Mutating a minibinder against a DUF6668 family protein

A tryptophan stands out in the binding site of this target, a DUF6668 family protein from Micrococcaceae. Its broad ring lies among alanines and glycines, whose small size leaves the backbone accessible, with arginines and an aspartate nearby.

The target sequence is: MSTKEGRLGRFFTTAHDVFWLGVHGGAGESVLAALLGGTACHHRWPARPDEETQHAPATVFLVARQNKRGLDAARLAARDWAAGAHPDVDLQGLVLVADAPGRTPKSLAAATRVISGGVPSTWVVPWIEELRLTGTVDWESMAREPRKVLTALGEAADEALSERTPQ

The starting binder, 87 residues long, is: MSEEEKEKLKKGLEIEKKLVEILKENPELFEKGGAAIFLKDFVEEHKLDVFNEPIAKFFKIVSKKLKEETDDEEVKKKVEEVEKLLQ

Folding the sequences together gives this model.
């Protein structure tokens, strides 16, 4: 197992919930939790306290800004999961939040494709100007493009959680 | 490590080897999408020492992505044979 600087820590939880794991500061996990429900995790993987207590794996989406630092952090987190470092985690995919208006630059799109090759699904939430201007956003004021992606993401999160209903 | 865990690891190493051979035989996969690149980086940076559900799921994900990223039916068939080992 590879050990590298920047590996995220863990926190123990028994919650049956969707976890939005922000892989760096300012990734957007708290906004996703406010809009879609679930629990925001700040740079730490949820872990179950004891395998013998038979908790279902935690339902996790990685969250990062779609910029160089965010994609680097997301890639490292995705690799840690792929390497089996987080056996308590059922990784659903990666949510990338645009940090600028306009088209995604080619270098960032290329990095996104590489990470997407190693995770179940990837969502790119387009720029949300209302969040920059006011610090908040609601469903009715949100532009159509980010609203459409977030609606699809919310449906995916609900479906993933229902498949993990405790037995 | 239990005998069950050793047997699972042996199977995981076999699957990894087969996926690596597909990449070696079909270098164009590195030009089509991200799955080949992600898998190559994983294999080069990480030596498998356990084969648990997340790693099995990862191999399933990469296999699915490799099939989606190629138009070569022979490559798809080779990947499908690996997927049978993951069942």
């Amino acid at each position: 197992m590879s050990t590298k600087e920047g590996r995220l820590g863990r926190f123990f939880t028994t919650a049956h919930d969707v976890f939005w794991l922000g892989v760096h500061g300012g990734a957007g996990e708290s906004v996703l939790a406010a809009l879609l429900g679930g629990t925001a995790c700040h740079h730490r993987w949820p872990a179950r306290p004891d395998e013998e207590t038979q908790h279902a794996p935690a339902t996790v989406f990685l969250v990062a800004r779609q910029n160089k630092r965010g994609l680097d952090a997301a890639r490292l987190a995705a690799r840690d999961w792929a390497a089996g470092a987080h056996p308590d985690v059922d990784l659903q995919g990666l949510v990338l939040v645009a940090d600028a208006p306009g088209r995604t630059p080619k270098s960032l799109a290329a990095a996104t494709r590489v990470i997407s090759g190693g995770v179940p699904s990837t969502w790119v939430v387009p720029w949300i100007e209302e969040l920059r201007l006011t610090g908040t956003v609601d469903w009715e004021s949100m532009a159509r493009e980010p609203r459409k992606v977030l609606t699809a993401l919310g449906e995916a999160a609900d479906e993933a959680l229902s498949e993990r209903t405790p037995q | 490590m239990s005998e069950e865990e050793k047997e699972k690891l042996k199977k995981g190493l076999e699957i990894e080897k087969k996926l690596v051979e597909i990449l070696k035989e079909n270098p164009e996969l590195f030009e089509k999408g991200g799955a080949a690149i992600f898998l190559k980086d994983f294999v080069e940076e990480h030596k498998l020492d356990v084969f648990n559900e997340p790693i099995a799921k990862f191999f399933k994900i990469v296999s699915k992505k490799l099939k989606e990223e190629t138009d070569d039916e022979e490559v798809k068939k080779k990947v499908e044979e690996v997927e049978k080992l993951l069942q």

All structures and binding effects described here are computed predictions, with no experimental measurements behind them.

The binder meets the target mainly through two helices. On helix 3, F38 and F42 supply aromatic contacts, while D41 and E45 form salt bridges with target R75 and R79. On helix 4, P54, K57 and I61 gather around target W81, and F58 lies against target A82 and G118. Each step mutates the baseline, meaning the best binder so far, and is judged against it.

Step 1 changes G to Y at position 34 and F to A at position 58. With these in place, the binder appears to underperform the baseline by a wide margin. Binder G34 only grazes target R113, V114 and G117, so a tyrosine may not have room, while alanine at 58 removes the ring covering target A82 and G118. The variant cannot be placed reliably on the target, and either mutation could be responsible. Both are dropped.

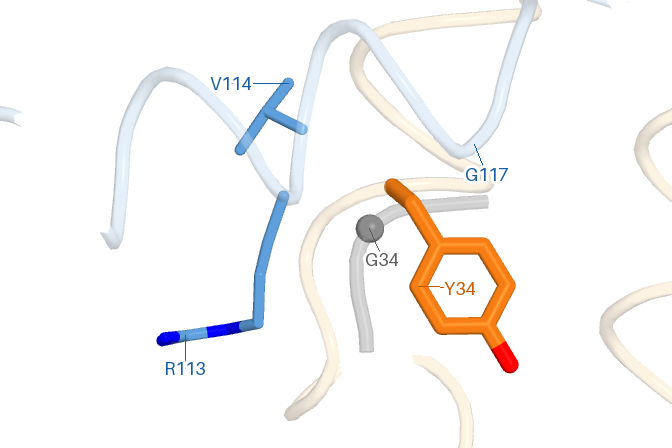
G to Y at position 34 is overlaid on the earlier pose near target R113, V114 and G117, with the old side chain gray, the new one orange and target residues blue. Each close-up shows one of several predicted models, with close polar atoms joined by dashes; the text counts only contacts that most of the models share.

Step 2 changes I to F at position 55 and I to Y at position 61. Predicted affinity falls sharply relative to the baseline. Binder I55 rests against target A83 and G84, whereas F55 only brushes A82. Binder Y61 keeps the contacts with target W81, V119 and P120 and adds a hydrogen bond to the G118 backbone, but binder F38 loses target V114. The larger rings may disturb the fit, at a cost the new bond cannot repay. Neither is kept.

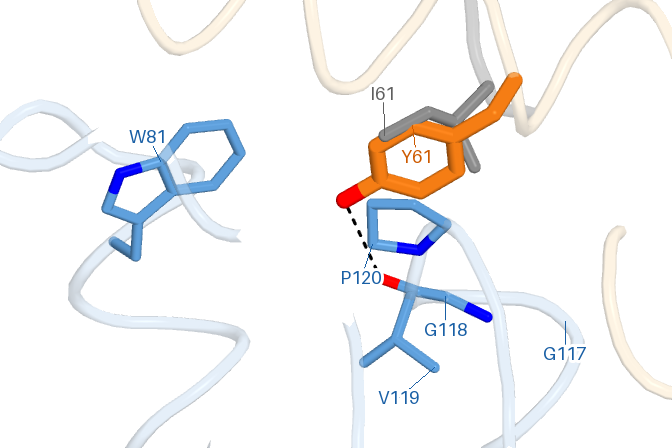
I to Y at position 61 is shown with target W81 and G117 through P120.

Step 3 changes A to E at position 35 and F to Y at position 58. This variant is predicted to be about as effective a binder as the baseline, which stays. Binder E35 lies against target G117 as the alanine does, and Y58 still covers target A82 and G118. Tyrosine preserves the flat ring, which probably suits a surface made of such small residues.

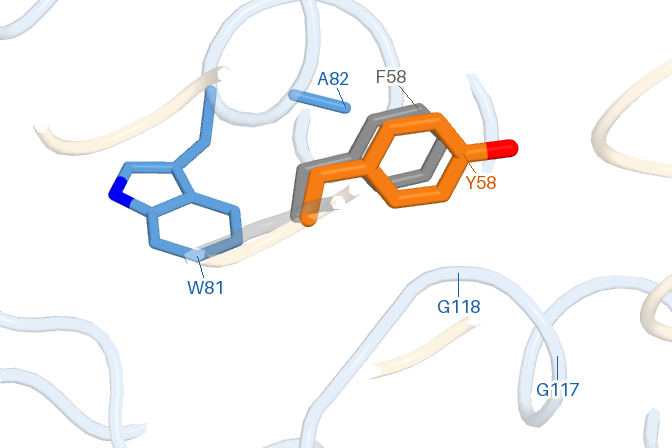
F to Y at position 58 is shown with target W81, A82, G117 and G118.

Step 4 changes I to S at position 37, and the binder is expected to bind about as tightly. Both side chains reach from helix 3 to target V114, suggesting that this contact does not need a large hydrophobic group. The baseline keeps isoleucine.

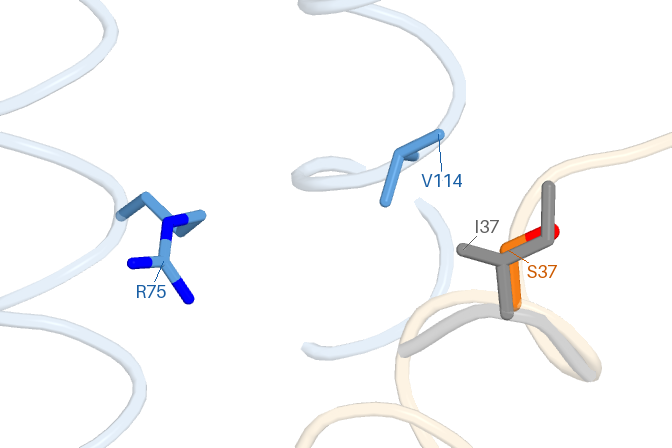
I to S at position 37 is shown with target R75 and V114.

Step 5 changes H to N at position 46 and V to I at position 62. In the model, the binder appears to match the baseline. The binder's loop contact with target A83 becomes fainter with N46, and either residue at 62, on helix 4, only skims target G117 and G118. Both positions seem peripheral, and neither mutation is adopted.

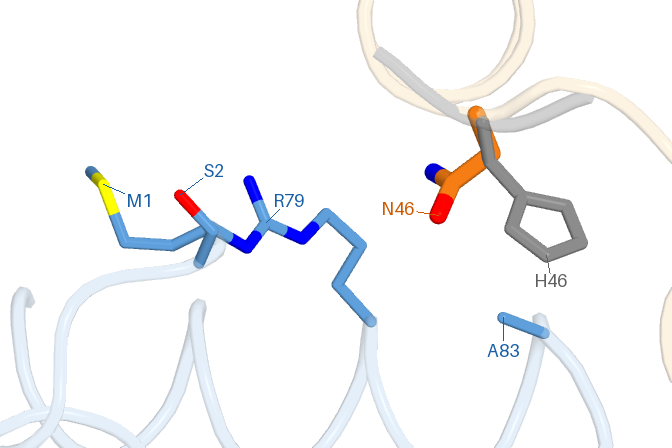
H to N at position 46 is shown with target R79 and A83.

Step 6 changes F to D at position 38 and I to F at position 55. Computed affinity drops far below the baseline's, and the pair is discarded. Binder F38 normally nestles among target A78, R79, V114, I115 and G118. Aspartate would put a charge in this largely nonpolar patch, where shedding water is costly. However, no dependable bound arrangement emerges, and F55 also features in the poor result of step 2, so the blame cannot be assigned to one mutation.

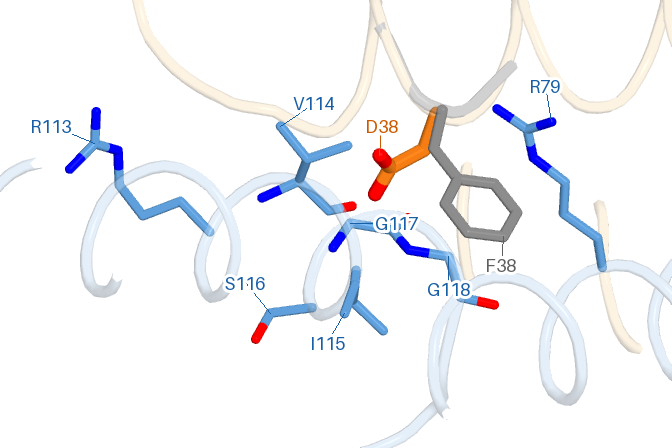
F to D at position 38 is overlaid on the earlier pose, with target R79 and R113 through G118.

Step 7 changes D to E at position 41 and V to K at position 50. The variant is predicted to be a stronger binder, and it becomes the baseline. Binder E41 retains the salt bridge to target R75, perhaps more comfortably with its extra methylene. In the binder's loop, V50 has no consistent partner, whereas the longer K50 reaches target G84. Added reach may help at either position or both.

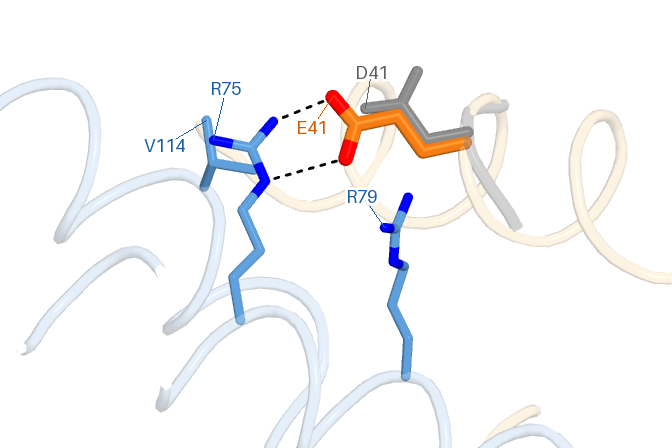
D to E at position 41 is shown with target R75, R79 and V114.

Step 8 changes H to D at position 46 and F to L at position 58. The binder is expected to bind much less tightly, so neither is kept. Binder D46 trades contact with target A83 for a salt bridge to R79, and L58 touches target G118 as well as A82. Elsewhere, binder A35 leaves target G117, and binder K65 loses a hydrogen bond that the current baseline makes to the target P120 backbone. Losing the flat ring may shift the interface, though the aspartate could also contribute. A new salt bridge is no guarantee of improvement.

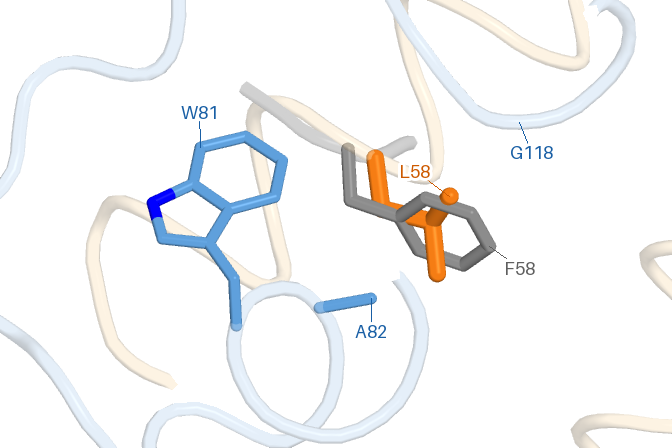
F to L at position 58 is shown with target W81, A82 and G118.

Step 9 changes F to P at position 42 and P to V at position 54. The modelled binder appears to fall far short of the baseline, and both are rejected. Binder F42 ordinarily covers target A82 and A83, while P54 sits against target W81 and P87. The variant has no trustworthy placement to compare. Proline lacks a backbone amide hydrogen and may disrupt helix 3, and valine may alter the start of helix 4.

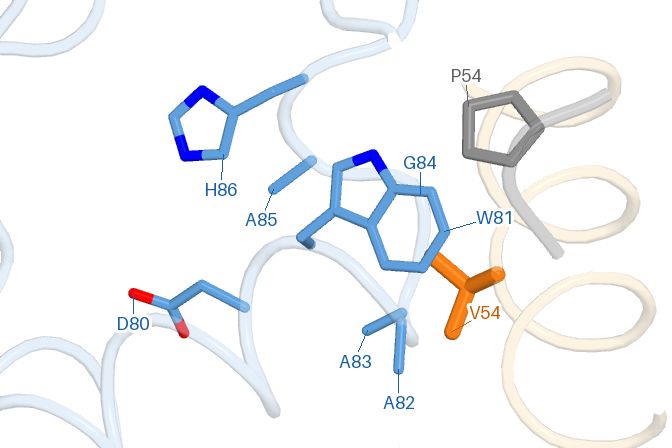
P to V at position 54 is overlaid on the earlier pose, with target D80 through H86.

Step 10 changes K to M at position 57 and V to I at position 62. Predicted affinity is roughly maintained, and the baseline stands. Binder M57 stays against target W81 but gives up lysine's salt bridge to D90 and hydrogen bond to the L91 backbone. Binder I62 remains marginal, while F58 gains contact with target W81. The lost polar links may be worth little, or nonpolar contact with the tryptophan may compensate.

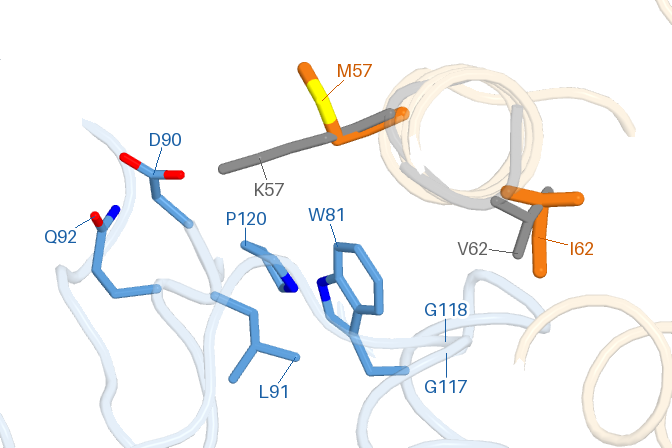
K to M at position 57 and V to I at position 62 are shown with target W81, D90, L91, G117 and G118.

Step 11 changes F to Y at position 38 and N to R at position 52. This variant is predicted to be a much weaker binder and is set aside. Binder Y38 loses target A78 and picks up G117, while R52 forfeits the loop asparagine's hydrogen bond to the target G84 backbone. Binder I55 also loses target A83 and G84, and K57 loses its bond to target L91. A poorly accommodated hydroxyl, a released loop, or both could explain the result.

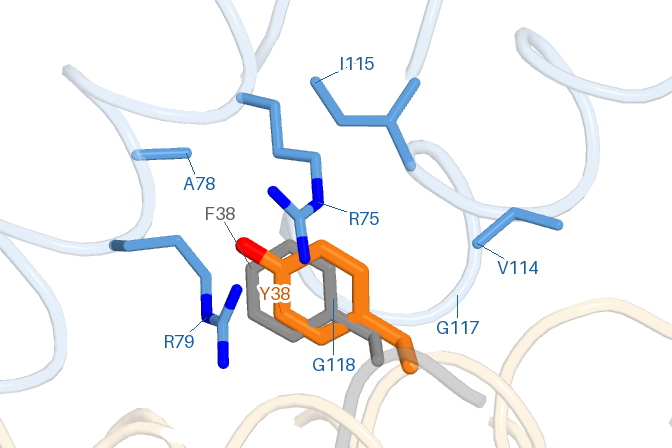
F to Y at position 38 is shown with target A78, R79, V114, I115, G117 and G118.

Step 12 changes A to L at position 35, and the binder is expected to bind far less tightly. Leucine still meets target G117, but binder K65 loses its hydrogen bond to the target P120 backbone. Size alone is an incomplete explanation, since glutamate is tolerated here in step 3. Leucine's bulky branched end may wedge against the target where a flexible glutamate can turn toward water. Alanine stays.

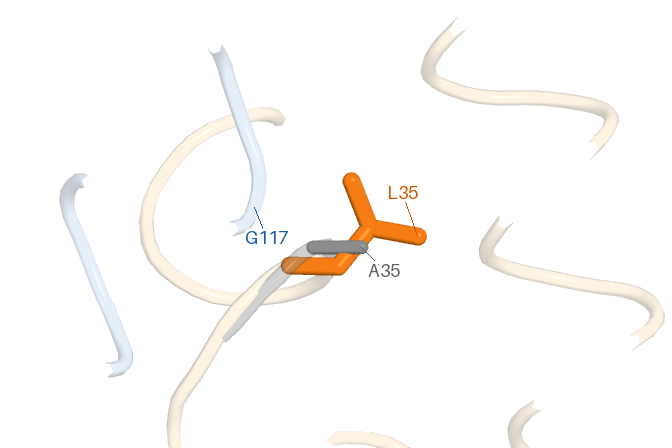
A to L at position 35 is shown with target G117.

Step 13 changes L to I at position 85. The modelled binder appears to perform on a par with the baseline. Neither residue at this helix 5 position makes lasting contact with the target, which fits the lack of effect. The mutation is not carried forward.

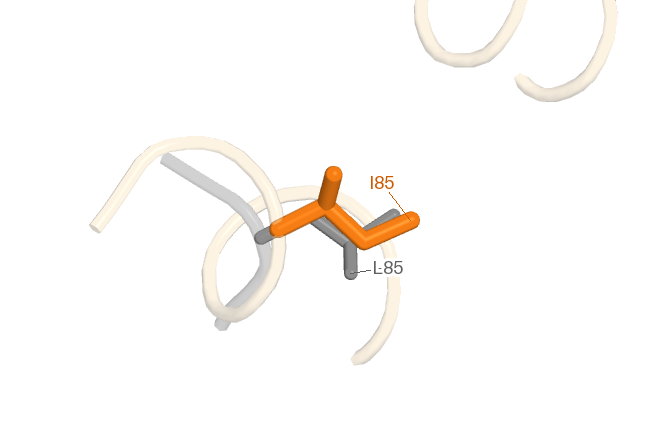
L to I at position 85 is shown, with no target residue near enough to draw.

Step 14 changes I to E at position 37 and F to Y at position 42. Predicted affinity increases, and both mutations enter the baseline. Binder Y42 keeps its ring against target A82 and A83 and adds a hydrogen bond to the A82 backbone. Binder E37 still touches target V114, and its charge may suit the nearby arginines, although it forms no salt bridge. This step cannot separate the two contributions.

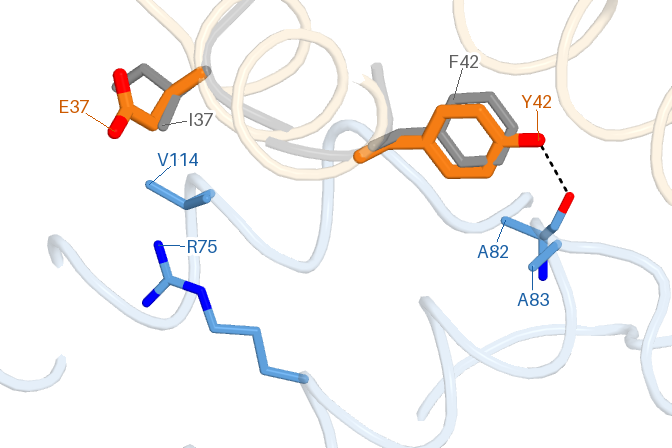
I to E at position 37 and F to Y at position 42 are shown with target R75, A82, A83 and V114.

Step 15 changes Y to H at position 42. The variant is predicted to be a similarly effective binder, and tyrosine is retained. Histidine covers target A82 and A83 without the backbone hydrogen bond. That bond therefore seems dispensable, and the gain in step 14 may owe more to binder E37 or to having a polar ring at 42.

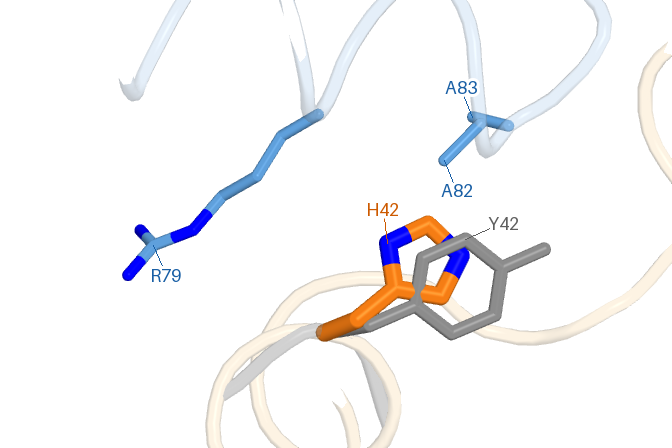
Y to H at position 42 is shown with target R79, A82 and A83.

Step 16 changes I to T at position 61. The binder is expected to bind more tightly, and the mutation is kept. Threonine holds on to target V119 and P120 but no longer reaches W81. Binder P54 also loses that tryptophan, while binder F58 gains it. The smaller side chain may let the two rings settle together, though the same contact appears in step 10 without a net gain, so the contacts explain this only partly.

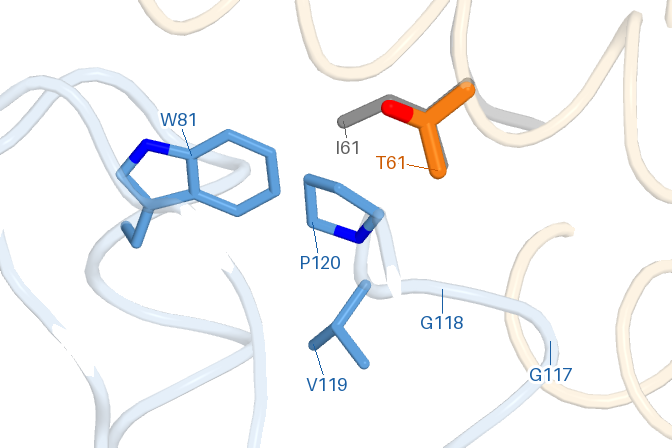
I to T at position 61 is shown with target W81 and G117 through P120.

The best design carries E37, E41, Y42, K50 and T61, from steps 7, 14 and 16. It is predicted to bind far better than the starting binder, and its interface is modelled with confidence.

Its sequence is: MSEEEKEKLKKGLEIEKKLVEILKENPELFEKGGAAEFLKEYVEEHKLDKFNEPIAKFFKTVSKKLKEETDDEEVKKKVEEVEKLLQ

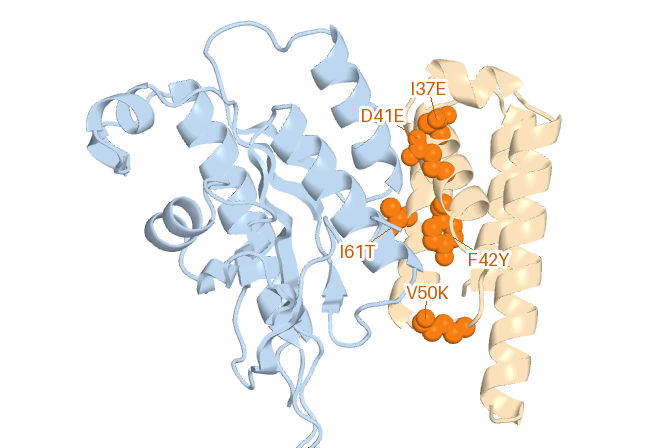
The whole final complex has the target in pale blue and the binder in pale orange, with side chains that differ from the start as orange spheres.

Against this target, the predictions favor an aromatic core in the binder: phenylalanine at 38 among target A78, R79, V114, I115 and G118, phenylalanine or tyrosine at 58 over target A82 and G118, and tyrosine or histidine at 42 over target A82 and A83. The case for rings at 38 and 58 rests on paired mutations. Beside that core they favor small residues, with alanine at 35 against target G117 and threonine at 61 against target V119 and P120.

Around the rim, the favored binder has glutamates at 41 and 45 facing the target arginines, and another at 37 beside target V114. Its K50, N52 and I55 meet target G84, and its K65 hydrogen bonds to the target backbone at S116, V119 and P120. Position 57 accepts lysine or methionine against target W81. The predictions argue directly against leucine at 35. Less certainly, because each comes with a second mutation, they discourage large rings at 34, 55 and 61, aspartate or tyrosine at 38, proline at 42, aspartate at 46, arginine at 52, valine at 54 and loss of the ring at 58. Overall, they favor preserving the close fit over adding a polar bond at its expense.